Engineer: The target is a DUF86 domain-containing protein, with this sequence: MKRDYKLFIKDILECIARIDEFIKGIDFDKFVQDDKTSSAVVRKIEIIGEATKNIPKHIRQRYKDVPWSDMAKMRDKITHFYFGIDYEVVWKVIKERLPEIKPIIHKILDEMEE

The starting design is a 71-residue minibinder: MSAAEREMRRFVRDYRRRYRAIEAAGDDDDSLDRLRRLLDELNGDYAAFMARFGGRRNRRELVRRLAAVFF

In silico complex, binder last:
């Protein structure tokens, strides 16, 4: 129902925000060496993927600018790529893909609260 | 152009086409299963490429190009 998928949208944004907090002020080399931080980031990406799978089809069709398929598949691509987690791939996702997605998801939440 | 570069271009082109076909089908359970199978095959082909050509430069470039396909 509407309140259920709104919570999934909020979960996606929260995960992106927590990833931003986790990596604030660190570079790639530090990220690779910090197993606690890198594991936490991968966990948040998994949550984003699961939350996306719970977004109803009619909502995904209404907001076609969001890469819903890419987001839902993100966990699988990271965990199966190169026989496990490749930190270069994870770093690209958090530094490039998630920042591109974030403002689009914000717009959806703003429209839901109007 | 080197044999490694020629094989890398073929490798990336093939997986780009196949991934885009999966992406176009959406995010249902069948699409996810096809993606997992594609990635398993990719891992095998990646290992075969590295066994033939090796090198840190080739690895870095192939990973960069494949990441652009999937992410």

How does it sit on the target?

Analyst: It has no reliably predicted position. All the structures and binding effects here are computed estimates, and it would take experiments to confirm them. Each round alters the binder in the best design so far and is judged against that design. Replacements are kept only when they improve on it.

Engineer: What does Ser31→Glu in helix 2 do?

Analyst: It is computed to be about neutral, so Ser31 stays. Glu31 is modelled with a hydrogen bond to target Ser69 and a salt bridge to target Lys73, but these plausible contacts bring no overall gain.

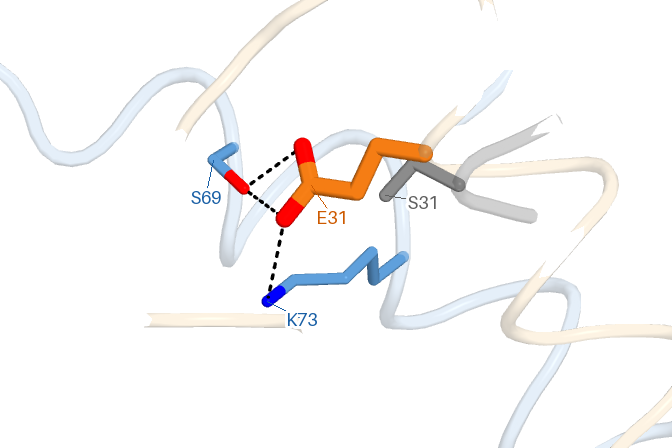
Ser31→Glu near target Ser69 and Lys73, with the old side chain gray, the new one orange and target residues blue. Throughout, dashed lines are the polar contacts of just the one model drawn; the description keeps to bonds found in a majority of the models.

Engineer: What about Leu42→Arg and Tyr46→Phe in helix 2, with Ala67→Gly in helix 3?

Analyst: The set is computed to be unfavorable. The binder still has no settled position, so contacts cannot explain why.

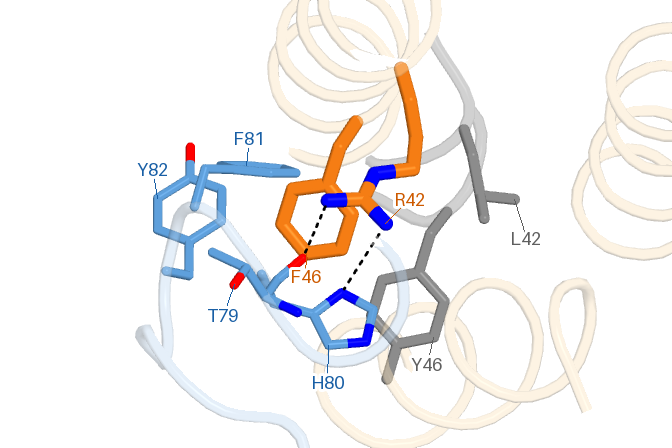
Leu42→Arg and Tyr46→Phe near target His80, Phe81 and Tyr82.

Engineer: And Tyr46→Phe with Leu32→Tyr, also in helix 2, and Ala67→Arg?

Analyst: These are predicted to stabilize the complex, and all three carry forward. The binder now has a defined position. Tyr32 lies against target Lys53, Ala72 and Lys73, and Phe46 against target Tyr82 and Phe83. Arg67 meets target Phe83 and Asp86 and hydrogen-bonds to the backbone of Gly84. Rings suit both lysine stems and other rings, though no single replacement can take the credit.

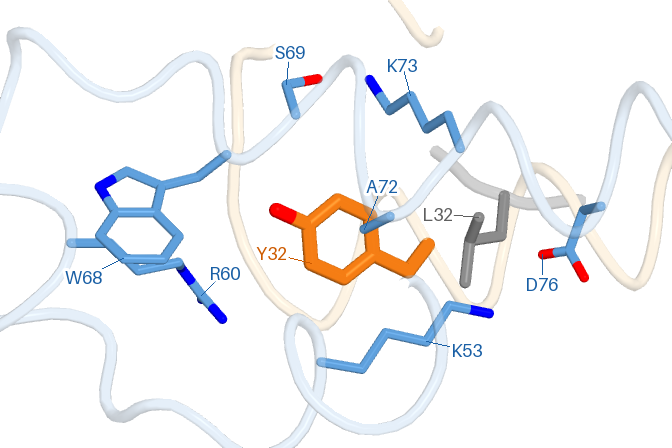
Leu32→Tyr among target residues including Lys53, Ala72 and Lys73.

Engineer: How do Asp29→Glu and Leu42→Gln in helix 2 fare with Phe70→Ile in helix 3?

Analyst: They are predicted to destabilize the complex greatly. Beforehand, Asp29 forms a salt bridge with target Arg60, while Leu42 and Phe70 touch target Phe81. Afterward, the placement is uncertain. Poorer nonpolar cover for that ring may contribute.

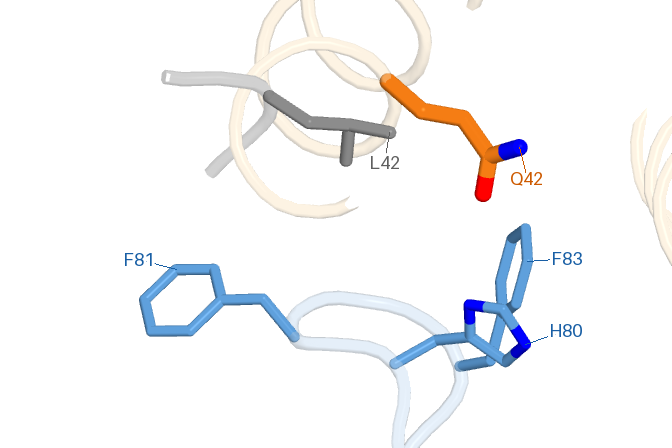
Leu42→Gln near target His80, Phe81 and Phe83.

Engineer: What happens with Leu39→Ile in helix 2?

Analyst: It is computed to be strongly favorable and is kept. Ile39 touches the same target residues as leucine, Asp76, His80 and Phe81, and binder Asp27 gains contact with target Arg60. Branching nearer the backbone may fit better, although the contacts hardly explain so large a gain.

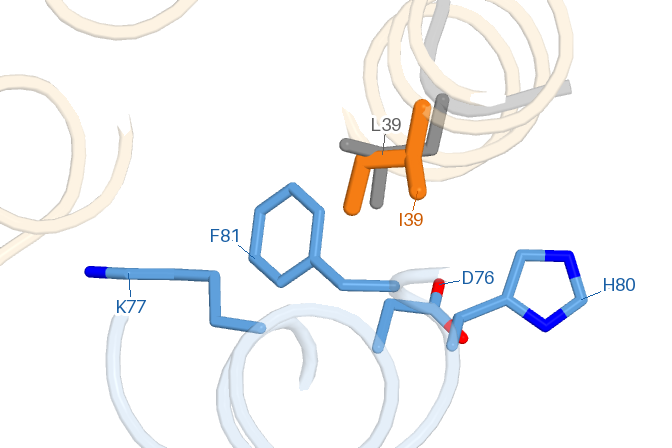
Leu39→Ile beside target Asp76, Lys77, His80 and Phe81.

Engineer: And Asn43→Trp, one helical turn along?

Analyst: This round is computed to be highly unfavorable. Asn43 hydrogen-bonds to the target backbone at His80 and Tyr82, and with tryptophan the binder has no dependable position. A bulky ring probably cannot reproduce the small amide's bonds.

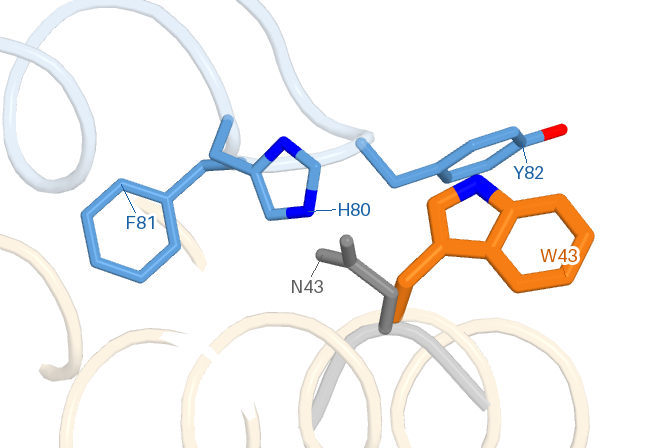
Asn43→Trp, laid onto the earlier design's pose, near target His80, Phe81 and Tyr82.

Engineer: What about Phe71→Trp at the binder's tail?

Analyst: That is predicted to stabilize the complex, and it joins the best design so far. Trp71 keeps phenylalanine's contacts with target Lys77 and Val89, reaches Ile78 and Val93, and hydrogen-bonds to the Lys77 backbone. The broader ring and its NH donor plausibly account for the gain.

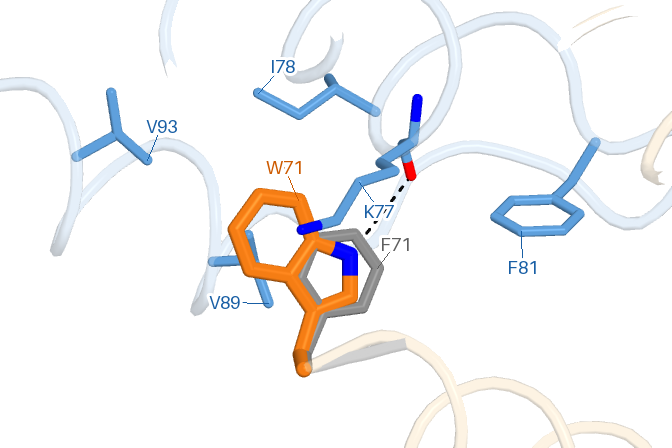
Phe71→Trp with target Lys77, Ile78, Phe81, Val89 and Val93.

Engineer: What does Ile39→Tyr give?

Analyst: It is predicted to destabilize the complex severely. Isoleucine's fit against target Asp76, His80 and Phe81 gives way to an uncertain placement. Tyrosine may be too large for a space that accepts leucine and isoleucine.

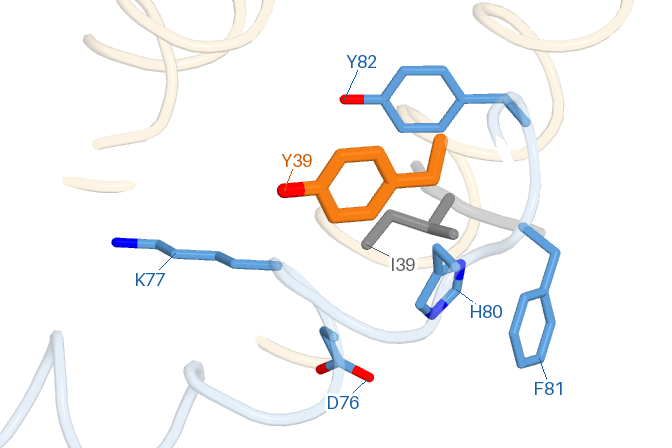
Ile39→Tyr near target residues including Asp76, His80 and Phe81.

Engineer: And Arg59→Leu in helix 3?

Analyst: Predicted stability is essentially unchanged, so Arg59 remains. Arginine only grazes target Phe83, and leucine makes no lasting contact, though binder Met50 now meets target Tyr82. The position appears peripheral.

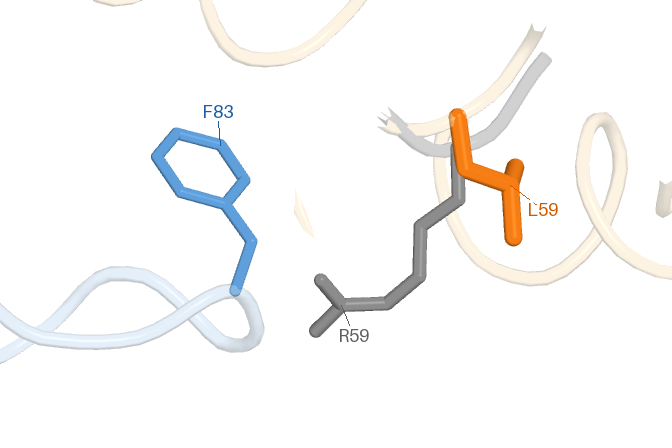
Arg59→Leu with target Phe83.

Engineer: How about Asp14→Ser in helix 1?

Analyst: It is computed to make little difference and is set aside. Neither side chain holds a contact with the target, which fits that result.

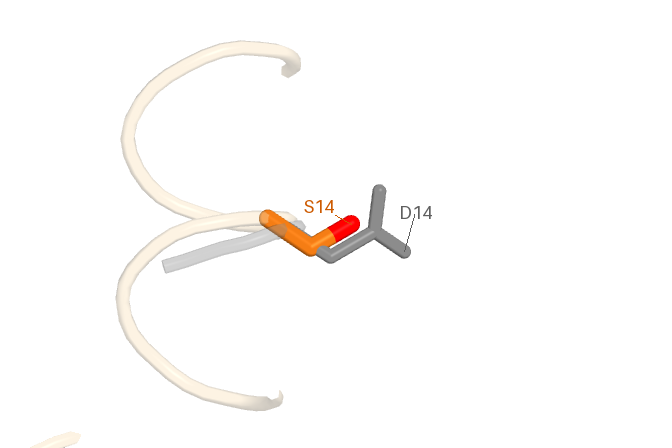
Asp14→Ser, with no target residue near enough to draw.

Engineer: What follows from Val63→Leu in helix 3?

Analyst: The replacement is computed to be unfavorable. Both side chains touch target Phe83, but binder Leu66 and Arg67 now lose that ring. Arg67 also trades its bond to the target Gly84 backbone for salt bridges with Asp86 and Glu88. The longer leucine seems to displace its neighbors, and the new charge pairs apparently do not compensate.

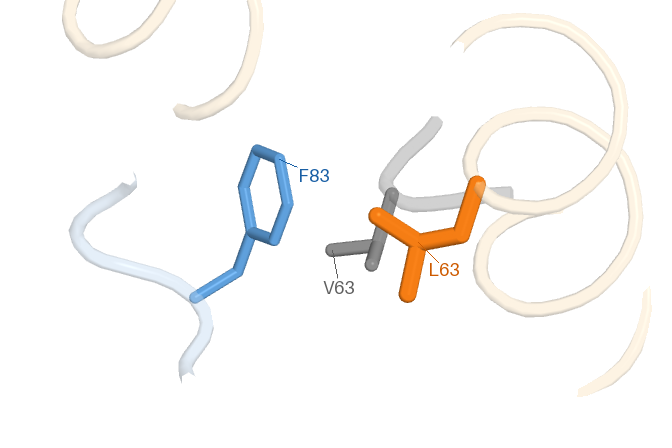
Val63→Leu beside target Phe83.

Engineer: And Asn43→Leu?

Analyst: Leucine is predicted to destabilize the complex. It still touches target Phe81 but loses the backbone bonds to His80 and Tyr82. Packing shifts elsewhere, and binder Asp29 loses its salt bridge to target Arg60. Since leucine is close to asparagine in size, the amide's hydrogen bonding is probably what matters.

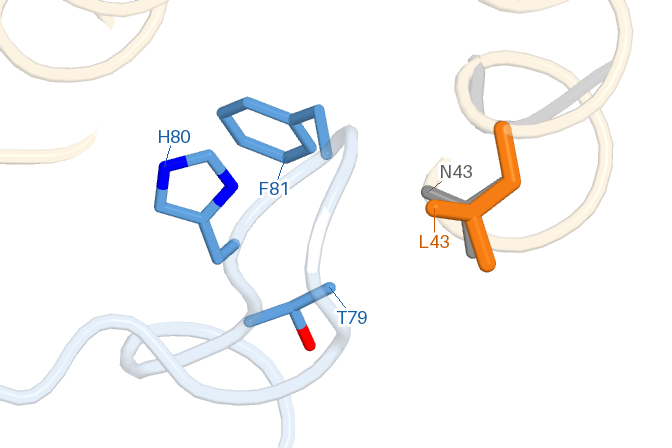
Asn43→Leu near target Thr79, His80 and Phe81, with the old binder laid onto the new pose.

Engineer: What about Tyr32→Ala, Leu42→Tyr and Arg67→Ala together?

Analyst: The combination is computed to be very unfavorable, leaving no reliable placement. The alanines remove the ring lying against target Lys53, Arg60, Ala72 and Lys73 and the arginine that reaches the target's Phe83 to Asp86 loop. Tyr42 adds bulk where leucine meets target Phe81. Any of these could be responsible.

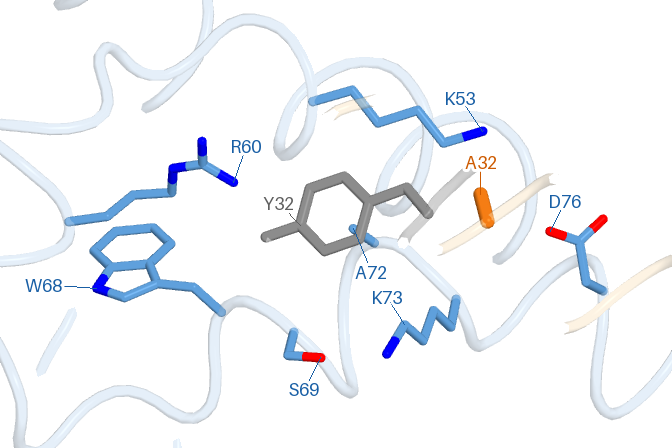
Tyr32→Ala among target residues including Lys53, Arg60, Ala72 and Lys73.

Engineer: And Phe11→Lys and Asp14→Ser in helix 1, with Leu42→Val?

Analyst: Together they are predicted to stabilize the complex, and all are kept. Val42 retains leucine's contact with target Phe81, while positions 11 and 14 stay off the interface. Binder Tyr19 now touches target Lys77, and the backbones of binder Ile22 and Gly26 bond to target Lys73 and Ser69, respectively. Helix 1 may be settling closer. Ser14 alone is neutral, which hints at the other two without separating them.

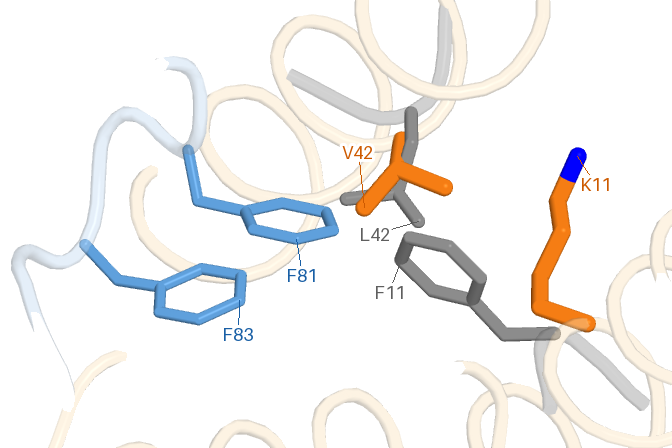
Leu42→Val and Phe11→Lys, with target Phe81 and Phe83.

Engineer: What does Asp27→Leu do in the loop after helix 1?

Analyst: It is computed to be strongly unfavorable. Leucine keeps aspartate's contacts with target Arg60 and Trp68 and adds Ser69 and Ala72, but a backbone hydrogen bond replaces the Arg60 salt bridge. The bonds from binder Ile22 and Gly26 disappear, as does the bridge from binder Asp28 to target Lys57. Aspartate likely positions the whole loop.

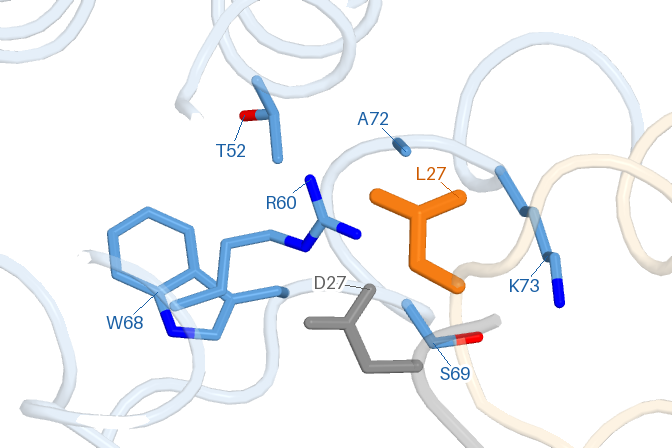
Asp27→Leu near target residues including Arg60, Trp68, Ser69 and Ala72.

Engineer: How does Arg67→Glu fare?

Analyst: Reversing the charge is predicted to destabilize the complex. Glu67 still touches target Phe83 and Asp86, but it loses the bond to the Gly84 backbone and puts a negative charge beside Asp86, which probably repels it.

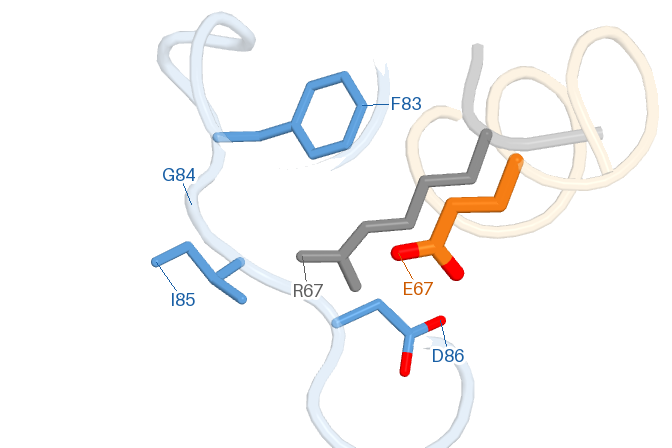
Arg67→Glu with target Phe83, Gly84, Ile85 and Asp86.

Engineer: And Asp27→Glu?

Analyst: This is computed to be unfavorable. Glu27 touches target Trp68 and Ser69 and makes a backbone hydrogen bond with Arg60, but the salt bridge is gone. Binder Ile22 and Asp28 again lose their polar links. With the charge unchanged, side-chain length appears to matter too.

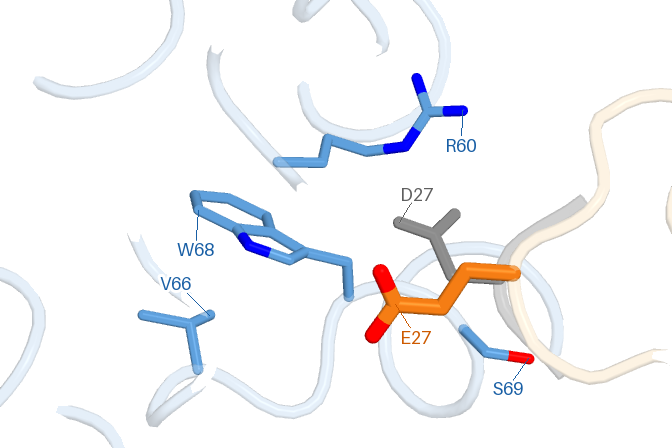
Asp27→Glu near target Arg60, Val66, Trp68 and Ser69.

Engineer: What about Gly26→Leu in that loop, with Arg36→Met and Ile39→Glu in helix 2?

Analyst: They are predicted to destabilize the complex sharply, and the binder's position becomes unclear. Beforehand, the Gly26 backbone bonds to target Ser69 and Lys73, Arg36 forms a salt bridge with target Asp76, and Ile39 lies against that same aspartate. Removing its positive partner while adding an acid nearby could be costly, as could losing glycine's flexibility.

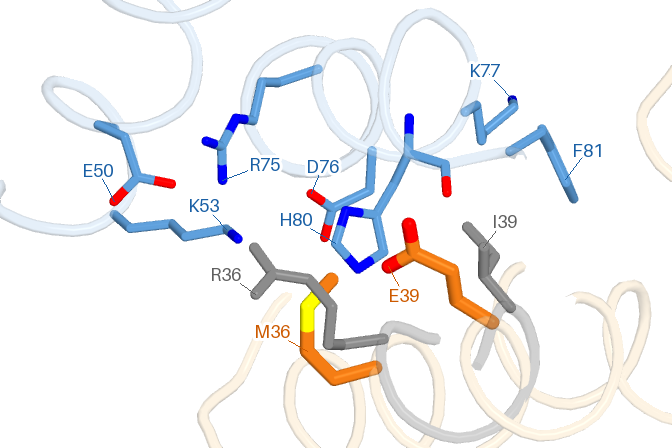
Ile39→Glu and Arg36→Met, laid onto the earlier design's pose, near target residues including Arg75, Asp76 and His80.

Engineer: And Ile22→Trp in helix 1, with Asp29→Glu and Leu35→Ile in helix 2?

Analyst: The round is computed to be highly unfavorable, with no trustworthy placement. In the best design so far, the Ile22 backbone bonds to target Lys73, Asp29 pairs with target Arg60, and Leu35 rests against target Lys73 and Lys77. Altered shapes may disrupt that fit. Glu29 appears in two strongly unfavorable sets but never alone, so its role is unresolved.

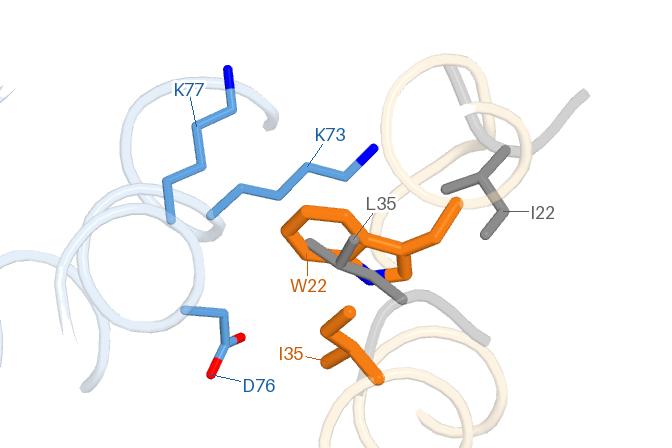
Ile22→Trp and Leu35→Ile near target Lys73, Asp76 and Lys77.

Engineer: Which design is best overall?

Analyst: The one carrying Phe11→Lys, Asp14→Ser, Leu32→Tyr, Leu39→Ile, Leu42→Val, Tyr46→Phe, Ala67→Arg and Phe71→Trp. It is computed to be far more favorable than the start, with a confidently modelled interface. Its sequence is: MSAAEREMRRKVRSYRRRYRAIEAAGDDDDSYDRLRRLIDEVNGDFAAFMARFGGRRNRRELVRRLRAVFW

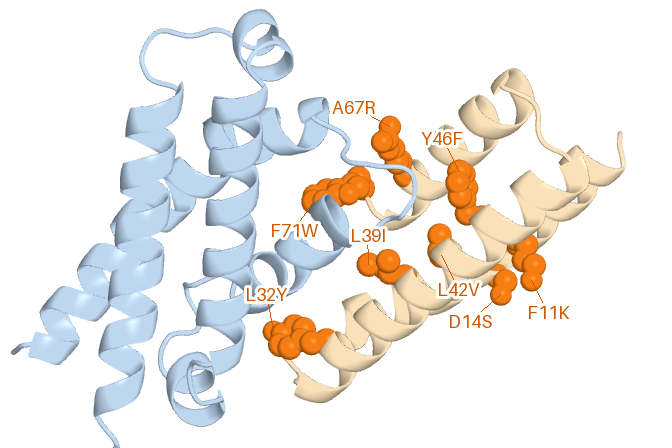
The whole final complex, with the target pale blue, the binder pale orange and side chains that differ from the start as orange spheres.

Engineer: What does this target want from a binder?

Analyst: The predictions favor well-fitted nonpolar side chains around two target rings. Binder Ile39, Val42 and Phe70 cover target Phe81, while binder Phe46, Val63 and Leu66 cover target Phe83. Shape counts, with isoleucine preferred at 39 and valine over leucine at 63. At the tail, the larger Trp71 suits target Lys77, Ile78 and Val89.

They also favor hydrogen bonds to the target backbone, from a small amide at binder position 43 and an arginine at 67. Toward the other end, binder Asp27, Asp28 and Asp29 complement target Arg60 and Lys57, binder Tyr32 lies against target Lys53 and Lys73, and binder Arg36 pairs with target Asp76. Single replacements support the choices at 27, 39, 43, 63, 67 and 71, while the rest depend on contacts or grouped changes.

The predictions argue against bulky rings at binder positions 39 and 43, a nonpolar residue at 27 or 43, an acid at 67, and even a longer acid at 27. Extra contacts appear to be worth little when they cost the hydrogen bonds and salt bridges already in place.